The target was a YmaF family protein from Clostridium.

Target sequence: MKQSQTNKRQTHNHEFQSSVDYVKDGEGMEHSHRIAGVTGPSIKDGQSHVHKVNIFIDTSSDHYHEISGTTVPALYINGRKHVHLLMGTTTYDDGHEHNYYLTTLVEDPTTMQKDNKY

Starting nanobody, numbered sequentially along the chain: EVQLLESGGGLVQPGGSLRLSCAASGFTFDPLYMSWVRQAPGKGPEWVSGINSDGDTIYYADSVKGRFTISRDNSKNTLYLQMNSLRAEDTAVYYCARLDEEEDGRLIIYRGQGTLVTVSS

Predicted complex (target, then binder):
């Protein structure tokens, strides 16, 4: 169901929160980084869609990394809401990189009482 | 608890086939999604394929589409990956992964220990 405005379209995105795996930094210290962010808008992928992610992760042991990737296609769950998995490897910095595996939150979580729209 | 055990890996020539299995055991809520993820030596994890809890929605990465087939047998609590037309770039440790929902609504990913597939002439 569209608003009455023409020529303006947004899709949706997803919040996510996670951490990367533990690895040793350039000085041998085990550490991790926290991941928090919001995906880009949906990108059609066949009968489903994906989202791109480009974020910094937080500083740990005096360094940080970036995450750049594309989610897997939508995984529909209860109430016709959906999530996406995102996995990969951070940028290489301070002599190492981290692996990550995460799922997003559902889209539009604060209006769940209106999930029969669209 | 929930355990995932992959099997069926091995050495195969290019163009060959292998069938991977992932046996699930333990008691938990039904999984929301099961998938295969692979990791080549020195590289990051790469999603390969996934199947939802009902078995009616199946996804493949472009790199394996048309060559690999995911399936599940609920009576045996087993996930399968049929791999045909294998290539050298398919060499990796293959992990079975499971997306579950905890009692408080948080989503959690479990992963097995993996099975090695080596494609080499």
């Amino acid at each position: 169901m569209k608003q009455s405005q023409t020529n303006k379209r947004q899709t949706h995105n997803h919040e996510f929160q996670s951490s990367v795996d533990y690895v040793k930094d350039g000085e041998g210290m085990e550490h991790s980084h926290r991941i928090a962010g919001v995906t880009g808008p949906s990108i059609k992928d066949g009968q489903s869609h994906v989202h791109k992610v480009n974020i910094f992760i937080d500083t740990s042991s005096d360094h940080y990394h970036e995450i750049s990737g594309t989610t897997v296609p939508a995984l529909y769950i209860n109430g016709r809401k959906h999530v996406h998995l995102l996995m990969g490897t951070t940028t290489y910095d301070d002599g190492h990189e981290h692996n990550y595996y995460l799922t997003t939150l559902v889209e539009d979580p604060t209006t769940m009482q209106k999930d029969n729209k669209y | 608890e929930v355990q995932l055990l992959e099997s069926g890996g091995g050495l195969v020539q290019p163009g060959g086939s292998l069938r991977l299995s992932c046996a699930a055991s333990g008691f938990t809520f039904d999984p929301l999604y099961m998938s295969w993820v692979r990791q080549a030596p020195g590289k990051g994890p790469e999603w390969v394929s996934g199947i939802n809890s009902d078995g009616d929605t199946i996804y493949y990465a472009d790199s394996v589409k048309g060559r690999f087939t995911i399936s599940r047998d609920n009576s045996k609590n087993t996930l399968y990956l049929q791999m045909n037309s294998l290539r050298a770039e398919d060499t990796a440790v293959y992990y079975c992964a499971r997306l579950d929902e905890e009692e408080d609504g948080r989503l959690i990913i479990y992963r097995g220990q993996g099975t090695l597939v080596t494609v080499s002439s």

All structures and outcomes here were predicted by computer, and none was measured.

## Design 1: position 107

The first swap was leucine 107 to tyrosine in the binder's CDR3, where the leucine lay against target Val83 and Thr103. Against the starting design, the variant roughly tied on predicted affinity and was not kept. The ring also reached target Ile77 and Val106, but covering more surface brought no clear gain.

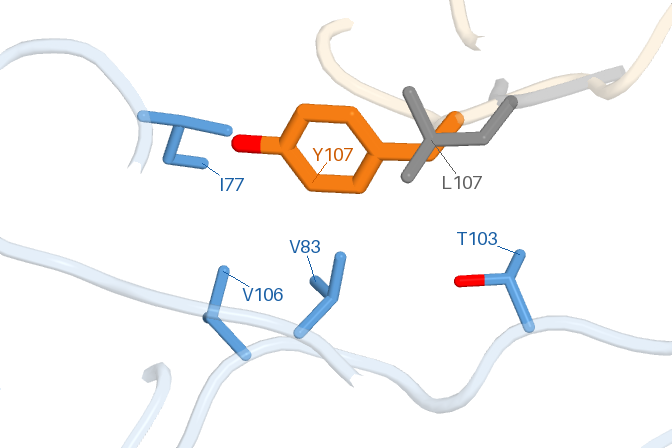
Leucine 107 (gray) to tyrosine (orange), with target Ile77, Val83, Thr103 and Val106 in blue. These views use one predicted model apiece and draw its polar contacts as dashes; only those that persist from model to model count as bonds in the text.

## Design 2: positions 99 and 101

Two CDR3 swaps came together, leucine 99 to glutamine and glutamate 101 to asparagine. The leucine touched target Leu85, and the glutamate grazed target Asn78. I'd call the pair a heavy loser for predicted binding. No reliable bound arrangement emerged. Making a hydrophobic contact polar was a plausible cause, though neither swap was tested alone.

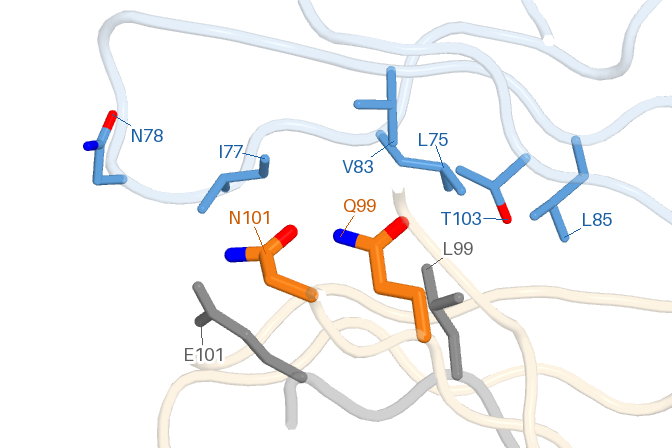
Leucine 99 to glutamine and glutamate 101 to asparagine, with target residues including Asn78, Leu85 and Thr103.

## Design 3: position 33

In CDR1, tyrosine 33 to valine replaced a ring that rested on target Leu75 and Leu85. My guess from the model was that it strengthened binding, and it became the current lead. Valine kept the Leu75 contact, while binder Tyr59 moved from target Pro73 and Ala74 to Leu75. Binder Trp47 also left Pro73, and binder Gln39 gained a hydrogen bond to target Asn99. The smaller side chain apparently let the whole face settle differently.

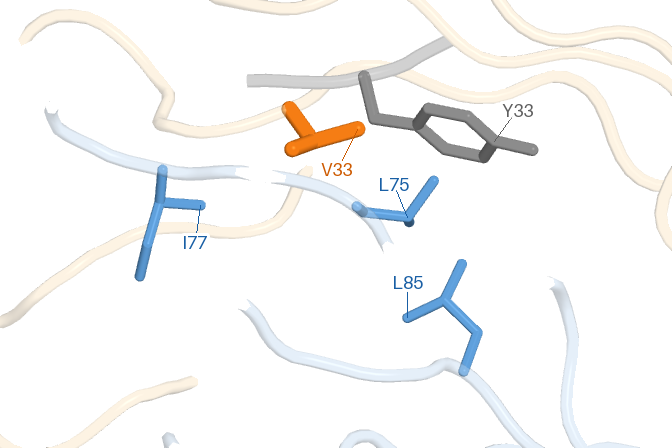
Tyrosine 33 to valine, with target Leu75, Ile77 and Leu85.

## Design 4: position 107

Leucine 107 to tyrosine returned on the Val33 background, where the leucine only skimmed target Val83 and residues 103 to 105. In silico, affinity was on par with the current lead, which stayed. Tyrosine met target Ile77, Val83 and Thr103, but losses elsewhere, including binder Leu32 on target Ile77, may have cancelled any benefit.

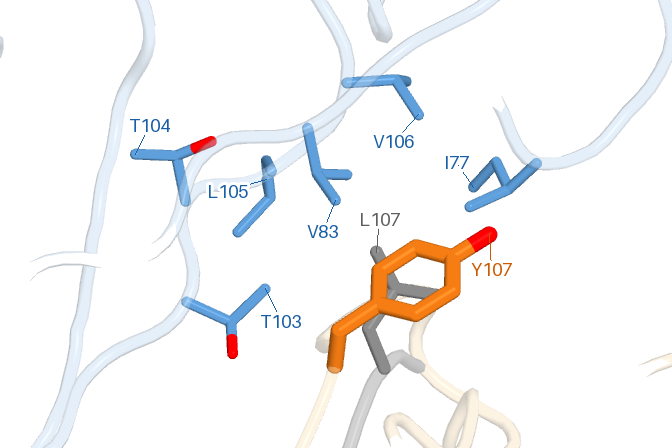
Leucine 107 to tyrosine, with target residues including Ile77, Val83 and Thr103.

## Design 5: position 109

Isoleucine 109 to proline changed a CDR3 residue that sat against target Leu102 and Thr103. Bottom line on this swap: far poorer predicted binding. Proline touched target Tyr101 instead, and binder Arg111 lost its contact with that ring. Proline restricts the backbone and has little reach, so it may have distorted this end of the loop.

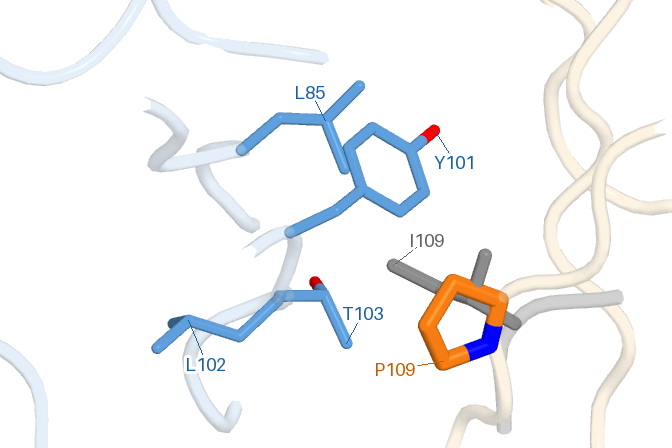
Isoleucine 109 to proline, with target Leu85, Tyr101, Leu102 and Thr103.

## Design 6: positions 52 and 101

This design combined asparagine 52 to aspartate in CDR2 with glutamate 101 to leucine in CDR3. The asparagine brushed target Tyr76, and the glutamate had no consistent partner. Against the current lead, the variant lost badly on predicted affinity. The aspartate made no lasting contact, the leucine just reached target Ile77, and binder Trp47 and Tyr59 returned to target Pro73. The new charge at 52 may have disturbed the fit, but this design could not separate the swaps.

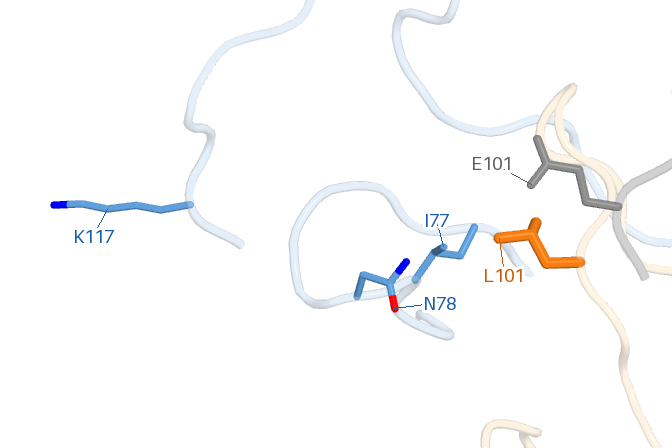
Glutamate 101 to leucine, with target Ile77, Asn78 and Lys117.

## Design 7: position 109

Isoleucine 109 to leucine altered the binder side chain beside target Leu102 and Thr103. I'd call it a winner for predicted binding, and it joined Val33 in the current lead. Leucine kept target Leu102 and exchanged Thr103 for Leu85 and Tyr101. The two isomers are similarly hydrophobic, so branching one carbon farther from the backbone probably suited the shape of this patch.

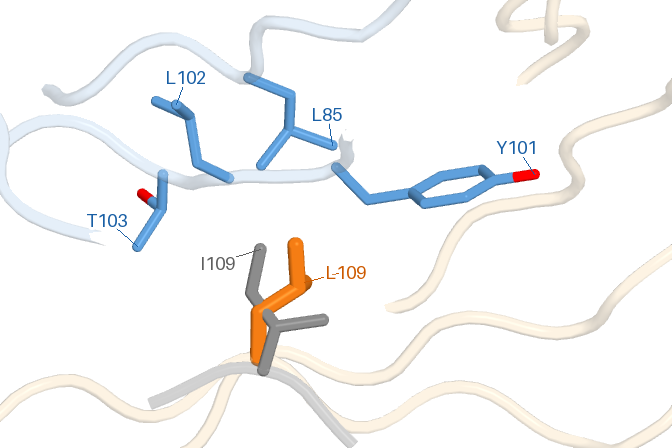
Isoleucine 109 to leucine, with target Leu85, Tyr101, Leu102 and Thr103.

## Design 8: positions 53 and 58

Serine 53 to glutamate and isoleucine 58 to threonine changed two CDR2 residues that had no regular contact with the target. Going by the prediction, my guess was that the pair strengthened binding, and both entered the current lead. The glutamate lightly touched target Tyr76, Ile77 and Asn78, while the threonine still lacked a partner. Such faint contacts did not explain the gain or show which swap supplied it.

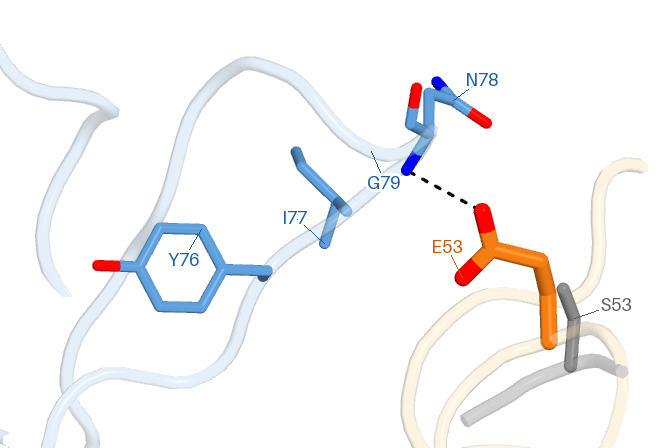
Serine 53 to glutamate, with target Tyr76, Ile77, Asn78 and Gly79.

## Design 9: positions 52 and 53

Next in CDR2 came asparagine 52 to isoleucine and glutamate 53 to glutamine. Both old residues grazed target Tyr76, and the glutamate also grazed Ile77 and Asn78. In silico, affinity declined relative to the current lead. Isoleucine still brushed Tyr76, while glutamine brushed only Asn78. Losing either the polar group at 52 or the charge at 53 could have been responsible.

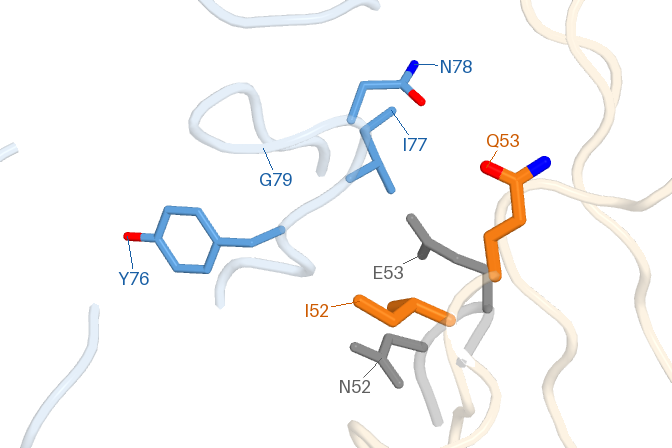
Asparagine 52 to isoleucine and glutamate 53 to glutamine, with target Tyr76, Ile77, Asn78 and Gly79.

## Design 10: position 59

Tyrosine 59 to asparagine replaced a CDR2 residue that leaned on target Leu75 and hydrogen bonded to the backbone of target Tyr76. Bottom line: much poorer binding in the model. Asparagine touched only target Pro73, and binder Leu32, Val37 and Leu109 all lost contacts. Although asparagine can form hydrogen bonds, it was probably too short to do either of tyrosine's jobs.

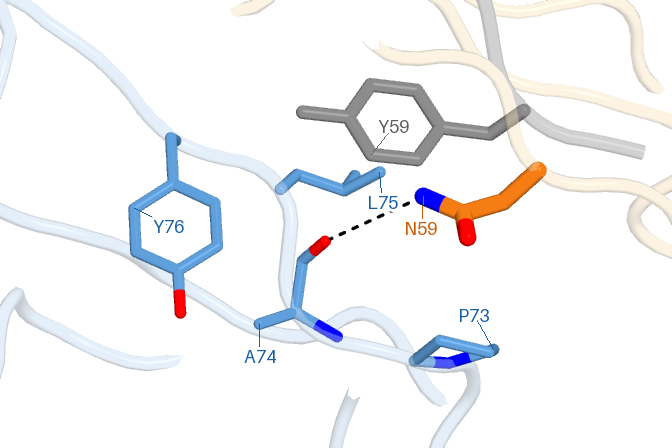
Tyrosine 59 to asparagine, with target Pro73, Ala74, Leu75 and Tyr76.

## Design 11: position 101

Glutamate 101 to leucine now came alone, at a CDR3 position in slight contact with target Asn78. Against the current lead, it about tied on computed affinity and was not carried forward. Leucine found target Tyr118 without evident benefit. That tolerance made aspartate 52 the likelier culprit in design 6, although the background had changed since then.

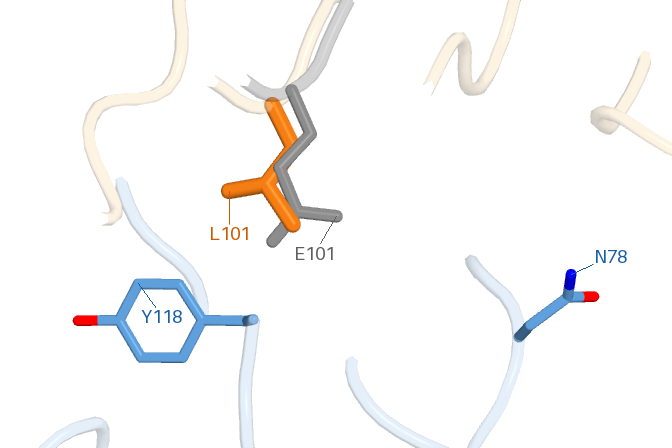
Glutamate 101 to leucine, with target Asn78 and Tyr118.

## Design 12: position 35

Serine 35 to phenylalanine enlarged a CDR1 residue that only just reached target Leu75 and Leu85. I'd call it a loser for modelled binding, by a wide margin. The ring contacted Leu85, but binder Leu109 came off that residue, and binder Val37 and Gln39 lost their contacts with target Tyr101. The added bulk seemed to wedge its neighbors away from the target.

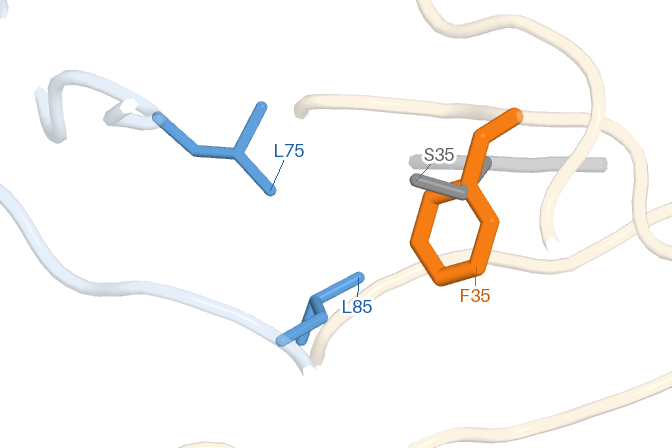
Serine 35 to phenylalanine, with target Leu75 and Leu85.

## Design 13: positions 32 and 107

Leucine 32 to aspartate in CDR1 was paired with leucine 107 to threonine in CDR3. The first leucine rested on target Ile77, and the second skimmed target Val83, Thr103, Thr104 and Val106. My reading of the prediction was that the pair weakened binding. Threonine engaged Thr103 and hydrogen bonded to the Thr104 backbone, but aspartate let go of Ile77. The lost hydrophobic contact may have outweighed the new bond, though neither swap was isolated.

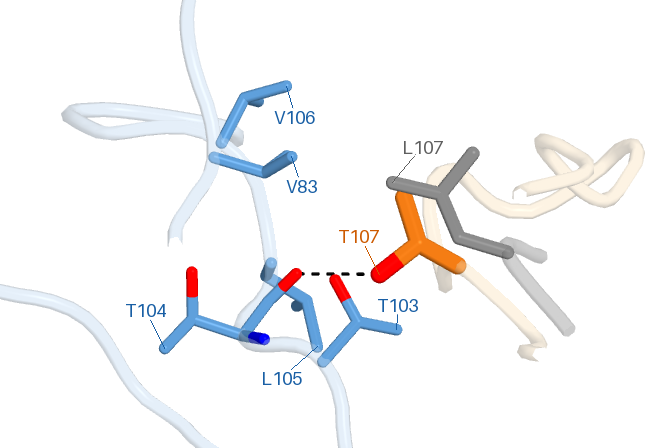
Leucine 107 to threonine, with target residues including Val83, Thr103 and Thr104.

## Design 14: position 33

Valine 33 to tyrosine restored the original CDR1 residue, where valine now touched target Leu75 and Ile77. In silico, affinity fell far below that of the current lead. Tyrosine kept only Leu75. Binder Tyr59 lost its hydrogen bond to target Tyr76, and binder Arg111 lost its salt bridge to target Asp21. As design 3 had suggested, a large ring here appeared to shift the whole interface.

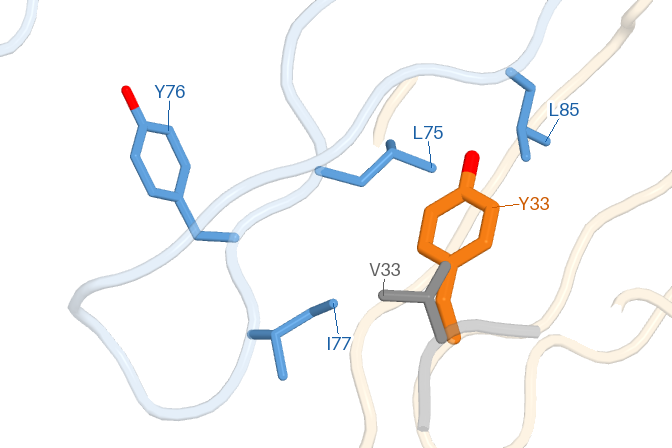
Valine 33 to tyrosine, with target Leu75, Tyr76, Ile77 and Leu85.

## Design 15: position 109

Leucine 109 to isoleucine reverted the CDR3 residue lying against target Leu85, Tyr101 and Leu102. Bottom line on the reversal: poorer predicted binding. Isoleucine held Leu85 and Leu102 but missed Tyr101, which suggested that leucine's advantage lay in spanning the whole patch.

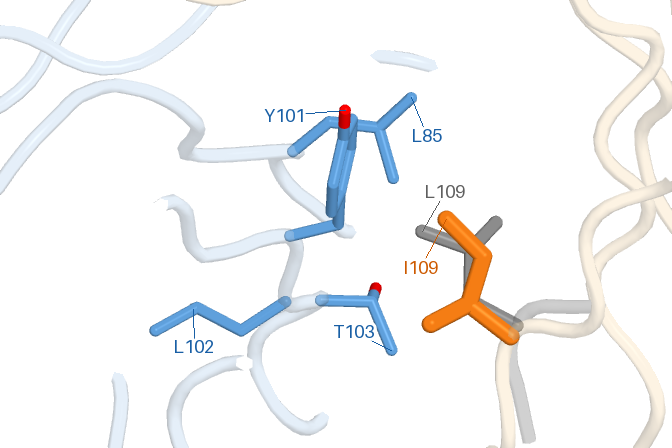
Leucine 109 to isoleucine, with target Leu85, Tyr101, Leu102 and Thr103.

## Design 16: positions 59 and 109

Tyrosine 59 to alanine came with leucine 109 to asparagine. The tyrosine engaged target Leu75 and the Tyr76 backbone, and the leucine engaged target Leu85, Tyr101 and Leu102. Against the current lead, the variant lost heavily on predicted affinity. The binder could not be placed with any certainty, so there were no new contacts to read. Removing hydrophobic surface from two separate patches probably left too little to hold it.

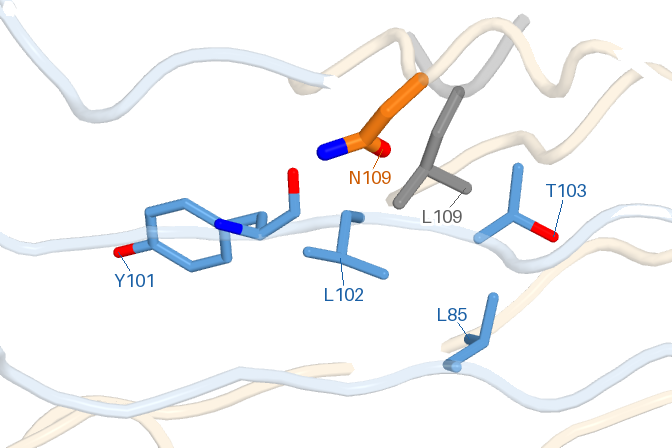
Leucine 109 to asparagine, overlaid on the earlier design's pose, with target Leu85, Tyr101, Leu102 and Thr103.

## Design 17: position 53

Glutamate 53 to proline changed the CDR2 residue that brushed target Tyr76, Ile77 and Asn78. I'd call it a big loser for computed binding. Proline had no stable partner, and binder Leu32, Val37 and Gln39 lost contacts. Binder Asp62 also ended up near the like charge of target Asp45. Such widespread changes suggested that proline had altered the loop and the way the binder sat.

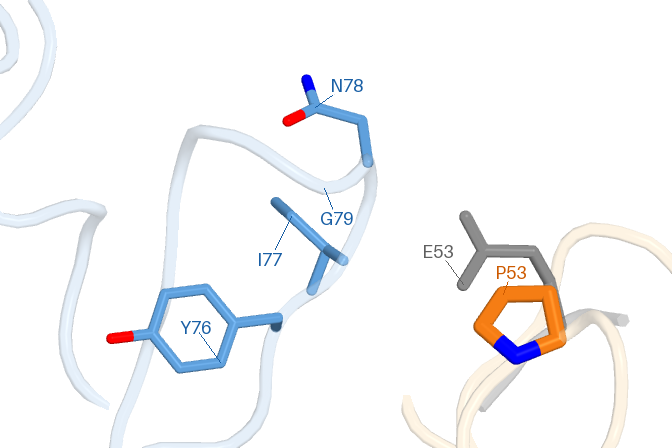
Glutamate 53 to proline, with target Tyr76, Ile77, Asn78 and Gly79.

## Design 18: position 59

Tyrosine 59 to leucine put an aliphatic side chain where the binder's ring had met target Leu75 and the Tyr76 backbone. My guess from the model was that it weakened binding. Leucine made only glancing contact with target Pro73, Ala74 and Leu75, and the hydrogen bond was gone. Hydrophobicity alone apparently could not replace tyrosine's reach and hydroxyl group.

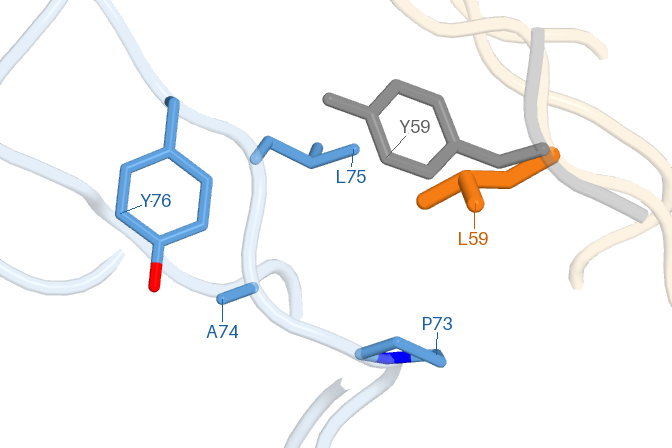
Tyrosine 59 to leucine, with target Pro73, Ala74, Leu75 and Tyr76.

## What the predictions favored

The best overall was design 8, whose predicted binding was far better than the starting nanobody's, with a confidently modelled interface. It carried tyrosine 33 to valine, serine 53 to glutamate, isoleucine 58 to threonine and isoleucine 109 to leucine.

Final sequence: EVQLLESGGGLVQPGGSLRLSCAASGFTFDPLVMSWVRQAPGKGPEWVSGINEDGDTTYYADSVKGRFTISRDNSKNTLYLQMNSLRAEDTAVYYCARLDEEEDGRLILYRGQGTLVTVSS

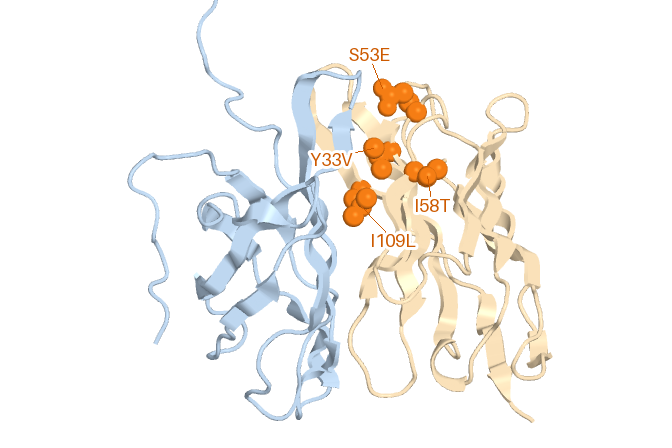
The final complex, with the target pale blue, the binder pale orange and the side chains changed from the start as orange spheres.

The predictions favored a binder that fitted closely over the target's largely hydrophobic strands. The clearest preferences were compact Val33 against target Leu75 and Ile77, and Leu109 across target Leu85, Tyr101 and Leu102. Each was supported by a single swap and its reversal. At binder position 59, tyrosine beat both asparagine and leucine, probably because it could cover target Leu75 while bonding to the Tyr76 backbone.

The binder's framework supplied much of the remaining interface. Its Val37, Pro45 and Trp47 gathered around target Met87, its Gln39 hydrogen bonded to target Asn99 and Tyr101, and its Arg111 paired with target Asp21. None of these was varied. Binder Leu32 and Leu99, on target Ile77 and Thr103 respectively, seemed best left hydrophobic, although that evidence came from paired swaps. Binder Glu53 and Thr58 were likewise favored as a pair, while tyrosine at 107 and leucine at 101 were tolerated without benefit.

On the binder, the predictions argued against large rings at 33 or 35, proline at 53 or 109, and probably aspartate at 52. Renewed contact with target Pro73 accompanied several large losses and may have signalled a poorer fit. New contacts often failed to help when established ones were lost, so the favored side chains were those that filled their own patch and left the rest of the interface seated.